Interviewer: The target is human spectrin beta chain, non-erythrocytic 5 (SPTBN5): TPTMEGSLEFKQHLLPGGRQPSSSSWDSCRGNLQGSSLSLFLDERMAAEKVASIALLDLTGARCERLRGRHGRKHTFSLRLTSGAEILFAAPSEEQAESWWRALGSTAA

The starting nanobody, numbered sequentially along its chain, is: EVQVVESGGGLVQPGGSLRLSCAASGFTFSNYDYAMGWYRQAPGNQHERVAIITSGGYTNYPDSVKGRFTISRDNAKNTGYLQMNSLKSEDTAVYYCATRVDYTFSGIWDYWGQGTQVTVSS

The two are predicted to dock like this:
Amino acid sequence: TPTMEGSLEFKQHLLPGGRQPSSSSWDSCRGNLQGSSLSLFLDERMAAEKVASIALLDLTGARCERLRGRHGRKHTFSLRLTSGAEILFAAPSEEQAESWWRALGSTAA
Amino acid sequence: EVQVVESGGGLVQPGGSLRLSCAASGFTFSNYDYAMGWYRQAPGNQHERVAIITSGGYTNYPDSVKGRFTISRDNAKNTGYLQMNSLKSEDTAVYYCATRVDYTFSGIWDYWGQGTQVTVSS
């Protein structure tokens, strides 16, 4: 099973059901893609110990799209879950954003 | 219907303390994925994460509040708390509570409160 991990910024744009959050901000994390699940860890210690992720996202049926300069970040893509929640991600480079987009897209299919 | 309500905000002098509460209701609680976070926004600034506590009890704080703010929760009451000590004028903001109330597929946060104002002023 492919594994991918790396630094990302993330921002929850929509809640389940497509509802708007009261607060929305970019935050840093380490993403870890394993099977059909994406784990987000807020700091390197949590990521290294693989404990206390802030999110474990089920990618089954999800949609992943490349974005172009929206929401104040470069190298962005979005992940829309079947719940209706939408999380925006920003990678450190365009190459990494493309790699994440390809990996997430193939997993969601 | 799920509701999340913050309370405990107010006016306080620099160096003072406040305790914010975040009460959640209207759902069947699960200990496995329950998480809570506090965010804030001052006028003219972007929103900022202030504290997170996960279902396993791990906490995370940005450097701007580390050592001064403490998040905790009482799972039996579906209530979380943010203890804010040594308050500074830059802590002035509307504080919002976010919760993930358990269904492991749904995203990062499920429900948010409407906010409570904290004002730190001489």

Designer: Every structure and binding effect described here is a computed prediction, not a measurement.

Interviewer: What happens with Y58S in CDR2 and W109L in CDR3?

Designer: The mutant scores far below the start, which remains the working design. Originally, binder Tyr58 rests against target Ala52, while binder Trp109 contacts target Ile54 and hydrogen-bonds through its backbone to target Gln12. The mutant cannot be placed reliably. Losing aromatic surface may be the cause, but the mutations' effects cannot be separated.

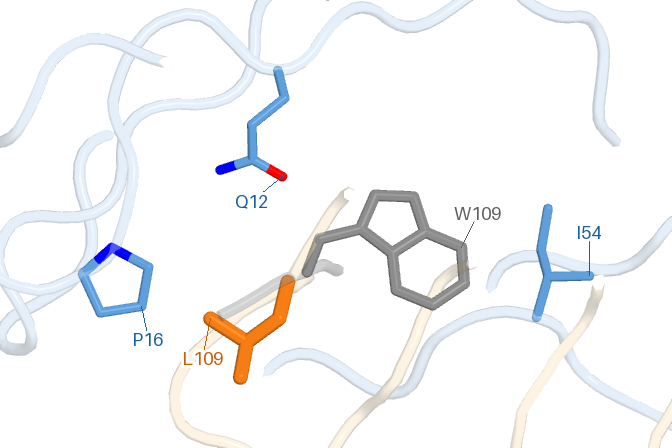
W109L near target Gln12, Pro16 and Ile54, with the old side chain gray, the new one orange and target residues blue. Dashes in these pictures mark polar contacts in a single prediction; the discussion ignores those that don't recur across predictions.

Interviewer: And Y58S with V101Y in CDR3?

Designer: It ranks far lower and is dropped. Binder Val101 has no consistent target contact, and the mutant's position is too uncertain to show what tyrosine does there. The shared Y58S is a suspect, though it is not isolated.

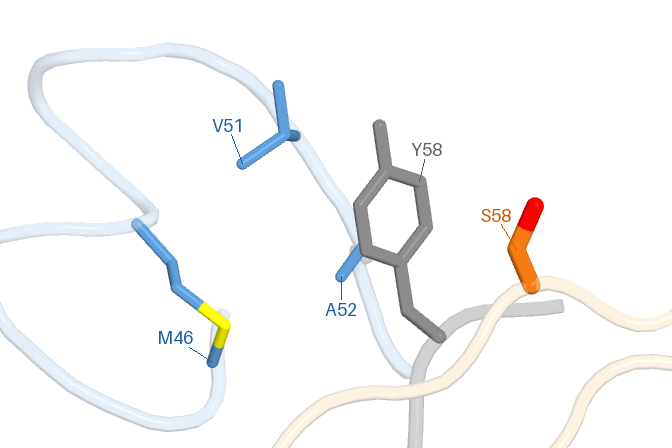
Y58S, shown with target Met46, Val51 and Ala52.

Interviewer: What about Y58S with S106P in CDR3?

Designer: The modelled interaction gets much weaker, so neither is kept. The backbone of binder Ser106 hydrogen-bonds to Ser83 in a target loop. Proline restricts the backbone and lacks an amide hydrogen, which could disturb that bond, but there is no dependable structure to confirm it.

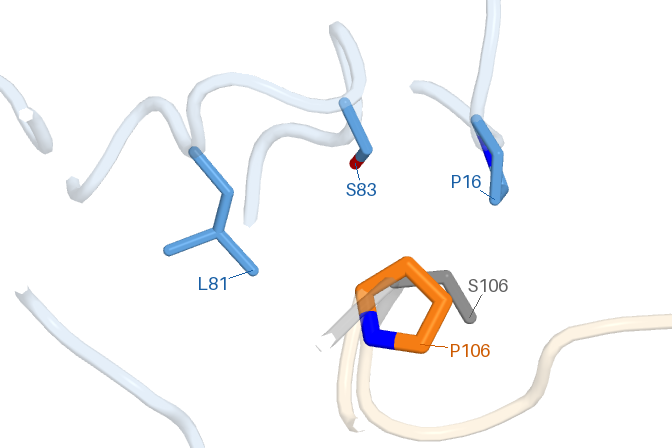
S106P, shown with target Pro16, Leu81 and Ser83.

Interviewer: How does Y58S fare with S106H?

Designer: It scores about level with the working design, which stays. Binder His106 keeps the backbone bond to target Ser83 and also lies against that residue. Binder Ser58 still reaches target Ala52, now joined by binder Thr54. This added packing may offset the missing tyrosine ring.

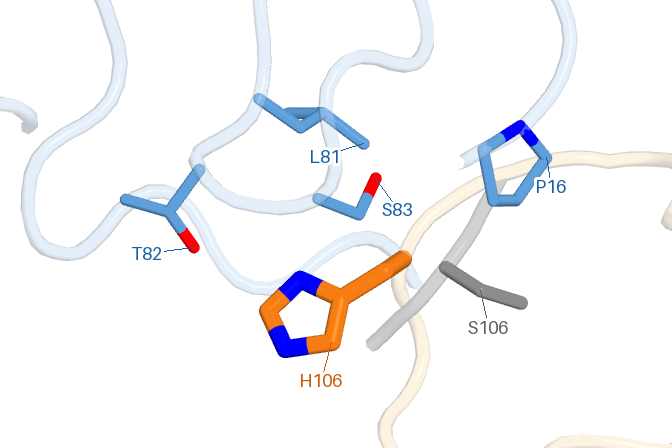
S106H, shown with target Pro16, Leu81, Thr82 and Ser83.

Interviewer: And Y58S with S106A?

Designer: This one ranks far below the working design and is discarded. Its placement is unreliable, so the fate of the bond to target Ser83 is unknown. Alanine may be too small to compensate for Y58S as histidine seems to.

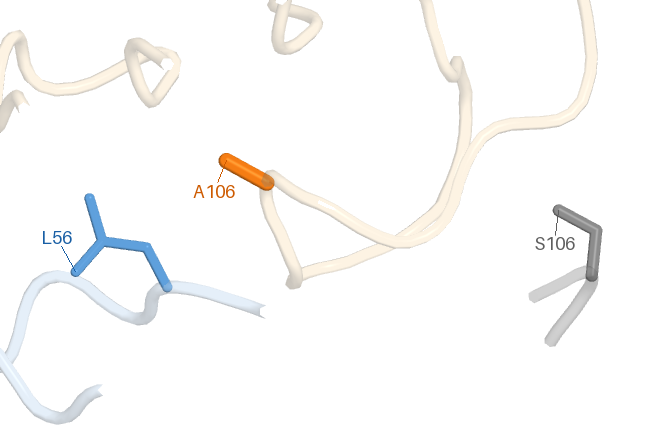
S106A, with the old binder laid onto the new pose and target Leu56 drawn.

Interviewer: What do D33G in CDR1, I52F in CDR2 and G107A in CDR3 do together?

Designer: The mutant scores above the start and becomes the working design. Binder Gly107 only grazes the target, whereas Ala107 sits against target Pro16, whose nonpolar ring suits a methyl group. Binder Phe52 meets target Leu42 and Ile54 as isoleucine does, perhaps covering that hydrophobic patch more fully. Binder position 33 has no lasting contact either way.

Elsewhere, binder His47, Thr54 and Tyr58 gain contacts with target Ser25, Ala52 and Val51, respectively. No single mutation can take the credit.

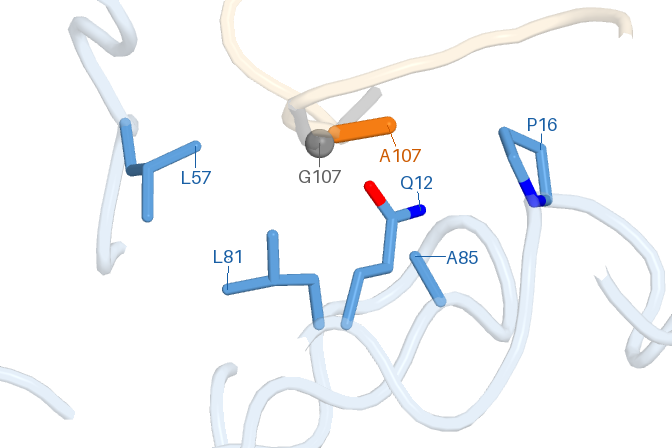
G107A, shown with target Gln12, Pro16, Leu57, Leu81 and Ala85.

Interviewer: What comes of adding A35S in CDR1 and S106R?

Designer: The ranking hardly moves, and neither is carried forward. Binder position 35 makes no steady contact before or after. Binder Arg106 preserves the backbone bond to target Ser83 and adds packing against it and target Pro16. Binder Phe105 also reaches target Leu57, but binder Ile108 and Trp109 lose target Ile54, so gains and losses may cancel.

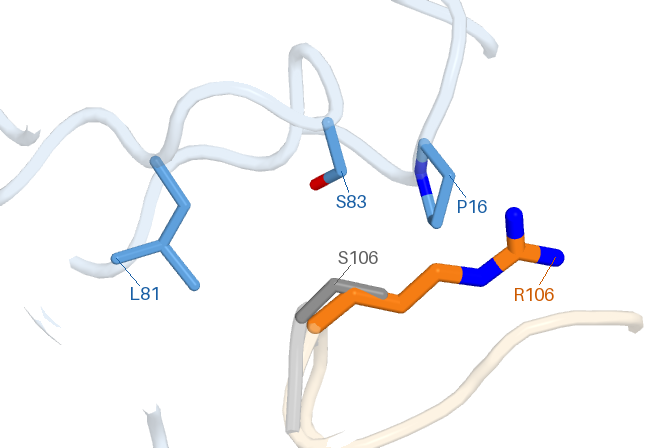
S106R, shown with target Pro16, Leu81 and Ser83.

Interviewer: What about T54V alone, in CDR2?

Designer: The modelled interaction gets weaker, so threonine stays. Binder Thr54 rests on target Ala52, while valine only brushes Ala52 and Ser53 in that target loop. The side chains are similar in size, suggesting that the hydroxyl helps seat CDR2.

Binder His47 also loses target Ser24 and Ser25, and binder Tyr58 loses target Val51. New hydrogen bonds from binder Tyr39 and Tyr58 to target Asp27 and Asp43 apparently do not compensate.

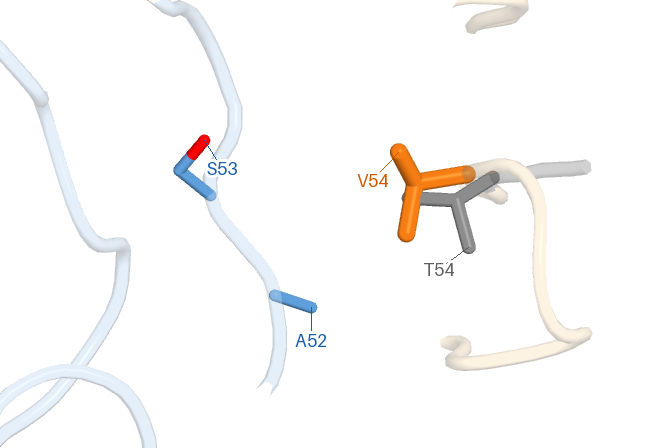
T54V, shown with target Ala52 and Ser53.

Interviewer: And N31T with Y32S, both in CDR1?

Designer: The mutant ranks about the same, leaving the working design unchanged. Neither position holds a target contact before or after. The backbone bond between binder Phe105 and target Asp58 disappears at no evident cost.

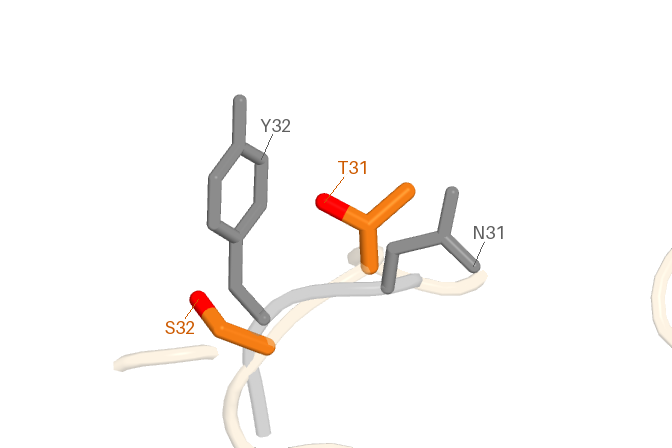
N31T and Y32S, with no target residue close enough to be drawn.

Interviewer: How does F105H in CDR3 compare?

Designer: It scores slightly above the working design and replaces it. Binder Phe105 lies against target Leu56 and Asp58 and bonds backbone to backbone with the latter. Histidine merely skims target Leu56, so the contacts do not explain the small gain.

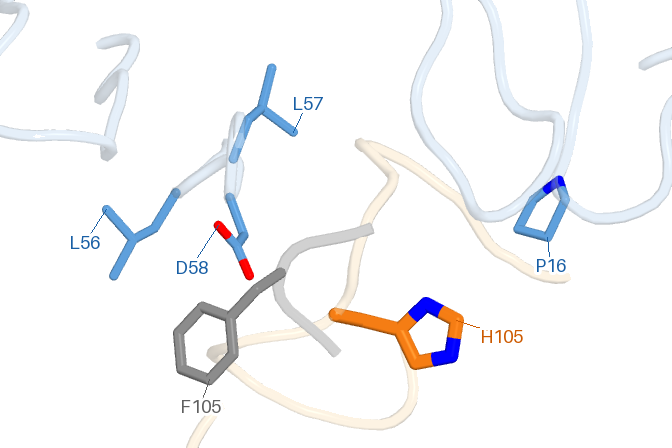
F105H, shown with target Pro16, Leu56, Leu57 and Asp58.

Interviewer: What happens with N31T and H105Y?

Designer: The modelled interaction is essentially unchanged, and neither is kept. Binder Tyr105 restores the packing against target Leu56 and Asp58, along with the backbone bond, while binder Thr31 makes no steady contact. Binder Asn60 and Tyr111 also pick up target Met46 and Arg19. Extra contacts alone do not guarantee a higher rank.

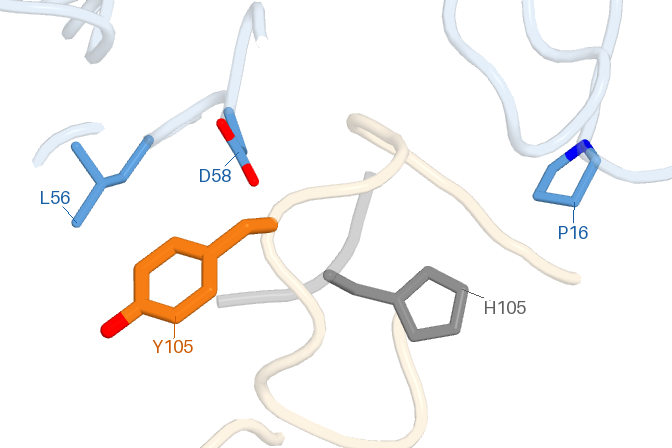
H105Y, shown with target Pro16, Leu56 and Asp58.

Interviewer: What about F29L, N31T and Y34V in CDR1, together with H105F?

Designer: This mutant ranks slightly higher and becomes the working design. Where histidine hardly reaches, binder Phe105 lies along the target strand at Leu56, Leu57 and Asp58, regaining the backbone bond. The mutated CDR1 positions have no consistent contacts before or after.

Binder Tyr39 gains target Ser23, and binder Arg49 gains a backbone bond to target Ser25. Meanwhile, binder His47 loses target Ser24 and Ser25, and binder Asn60 loses its bond to target Asp43. Since F105H alone scores slightly above its parent, the CDR1 mutations may help indirectly, but none is isolated.

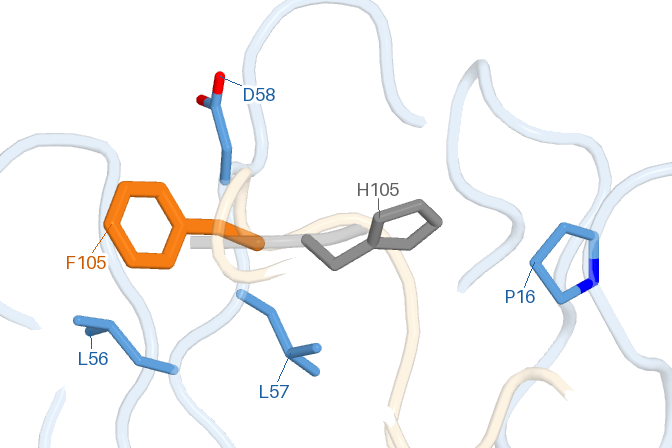
H105F, shown with target Pro16, Leu56, Leu57 and Asp58.

Interviewer: What does Y58N do by itself?

Designer: It scores far below the working design, so tyrosine stays. Binder Tyr58 here hydrogen-bonds to target Asp43 and contacts target Met46 and Ala52. Asparagine retains only the Ala52 contact, probably because it lacks the reach and broad nonpolar ring. Contacts shift elsewhere too, with binder Tyr39 losing target Ser23 and binder Ile108 losing its packing against target Gln12.

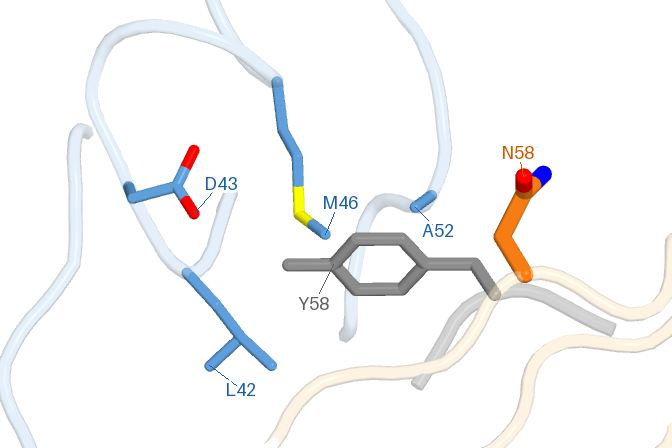
Y58N, shown with target Leu42, Asp43, Met46 and Ala52.

Interviewer: And F52V with F105T?

Designer: The mutant ranks lower and is set aside. Binder Val52 still meets target Leu42 and Ile54, though with a smaller side chain. Binder Thr105 gives up the target strand and its backbone bond, touching target Pro16 instead. Binder Tyr58 also loses its bond to target Asp43, among other shifts. Reduced hydrophobic coverage is a plausible cause, but either mutation could be responsible.

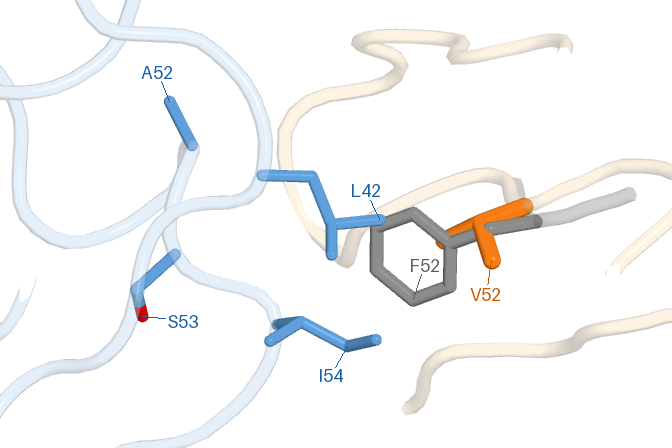
F52V, shown with target Leu42, Ala52, Ser53 and Ile54.

Interviewer: Which design ranks highest overall?

Designer: The working design carrying F29L, N31T, D33G, Y34V, I52F and G107A. It ranks far above the start, and its interface is predicted with confidence.

Its sequence is: EVQVVESGGGLVQPGGSLRLSCAASGFTLSTYGVAMGWYRQAPGNQHERVAFITSGGYTNYPDSVKGRFTISRDNAKNTGYLQMNSLKSEDTAVYYCATRVDYTFSAIWDYWGQGTQVTVSS

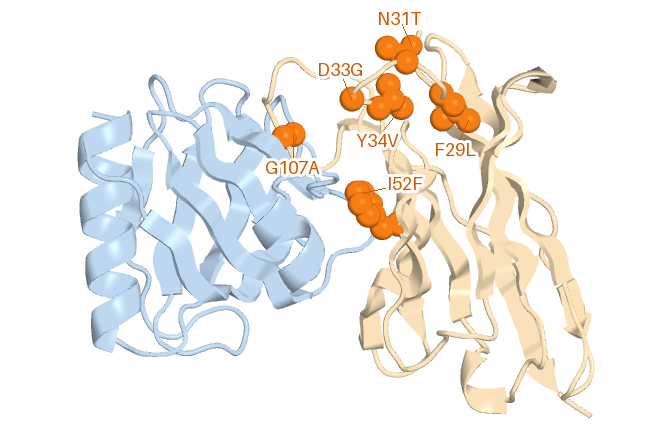
The whole final complex, with the target pale blue, the binder pale orange and side chains that differ from the start as orange spheres.

Interviewer: What does this target want from a binder?

Designer: In the binder's CDR2, the predictions favor Tyr58, with its ring against target Met46 and Ala52 and a hydrogen bond to target Asp43, and a small, polar Thr54 beside target Ala52. Both are supported by single mutations. Evidence from combined mutations also favors a large hydrophobic binder Phe52 over target Leu42 and Ile54, and binder Ala107 against target Pro16.

In CDR3, binder Ile108 contacts target Phe10 and Ile87, and binder Trp109 contacts target Ile54, suggesting that both should stay hydrophobic. That loop's backbone bonds to target Gln12, Arg19 and Ser83. Binder position 105 accepts phenylalanine, histidine or tyrosine. In the framework, binder Arg49 forms a salt bridge with target Asp27, and binder Trp112 covers target Leu15 and Pro21 to Ser23, though neither is tested by mutation.

The predictions argue against valine at binder position 54, against shrinking binder Phe52 and Phe105 together, and above all against shortening binder Tyr58, which is tolerated here only alongside S106H.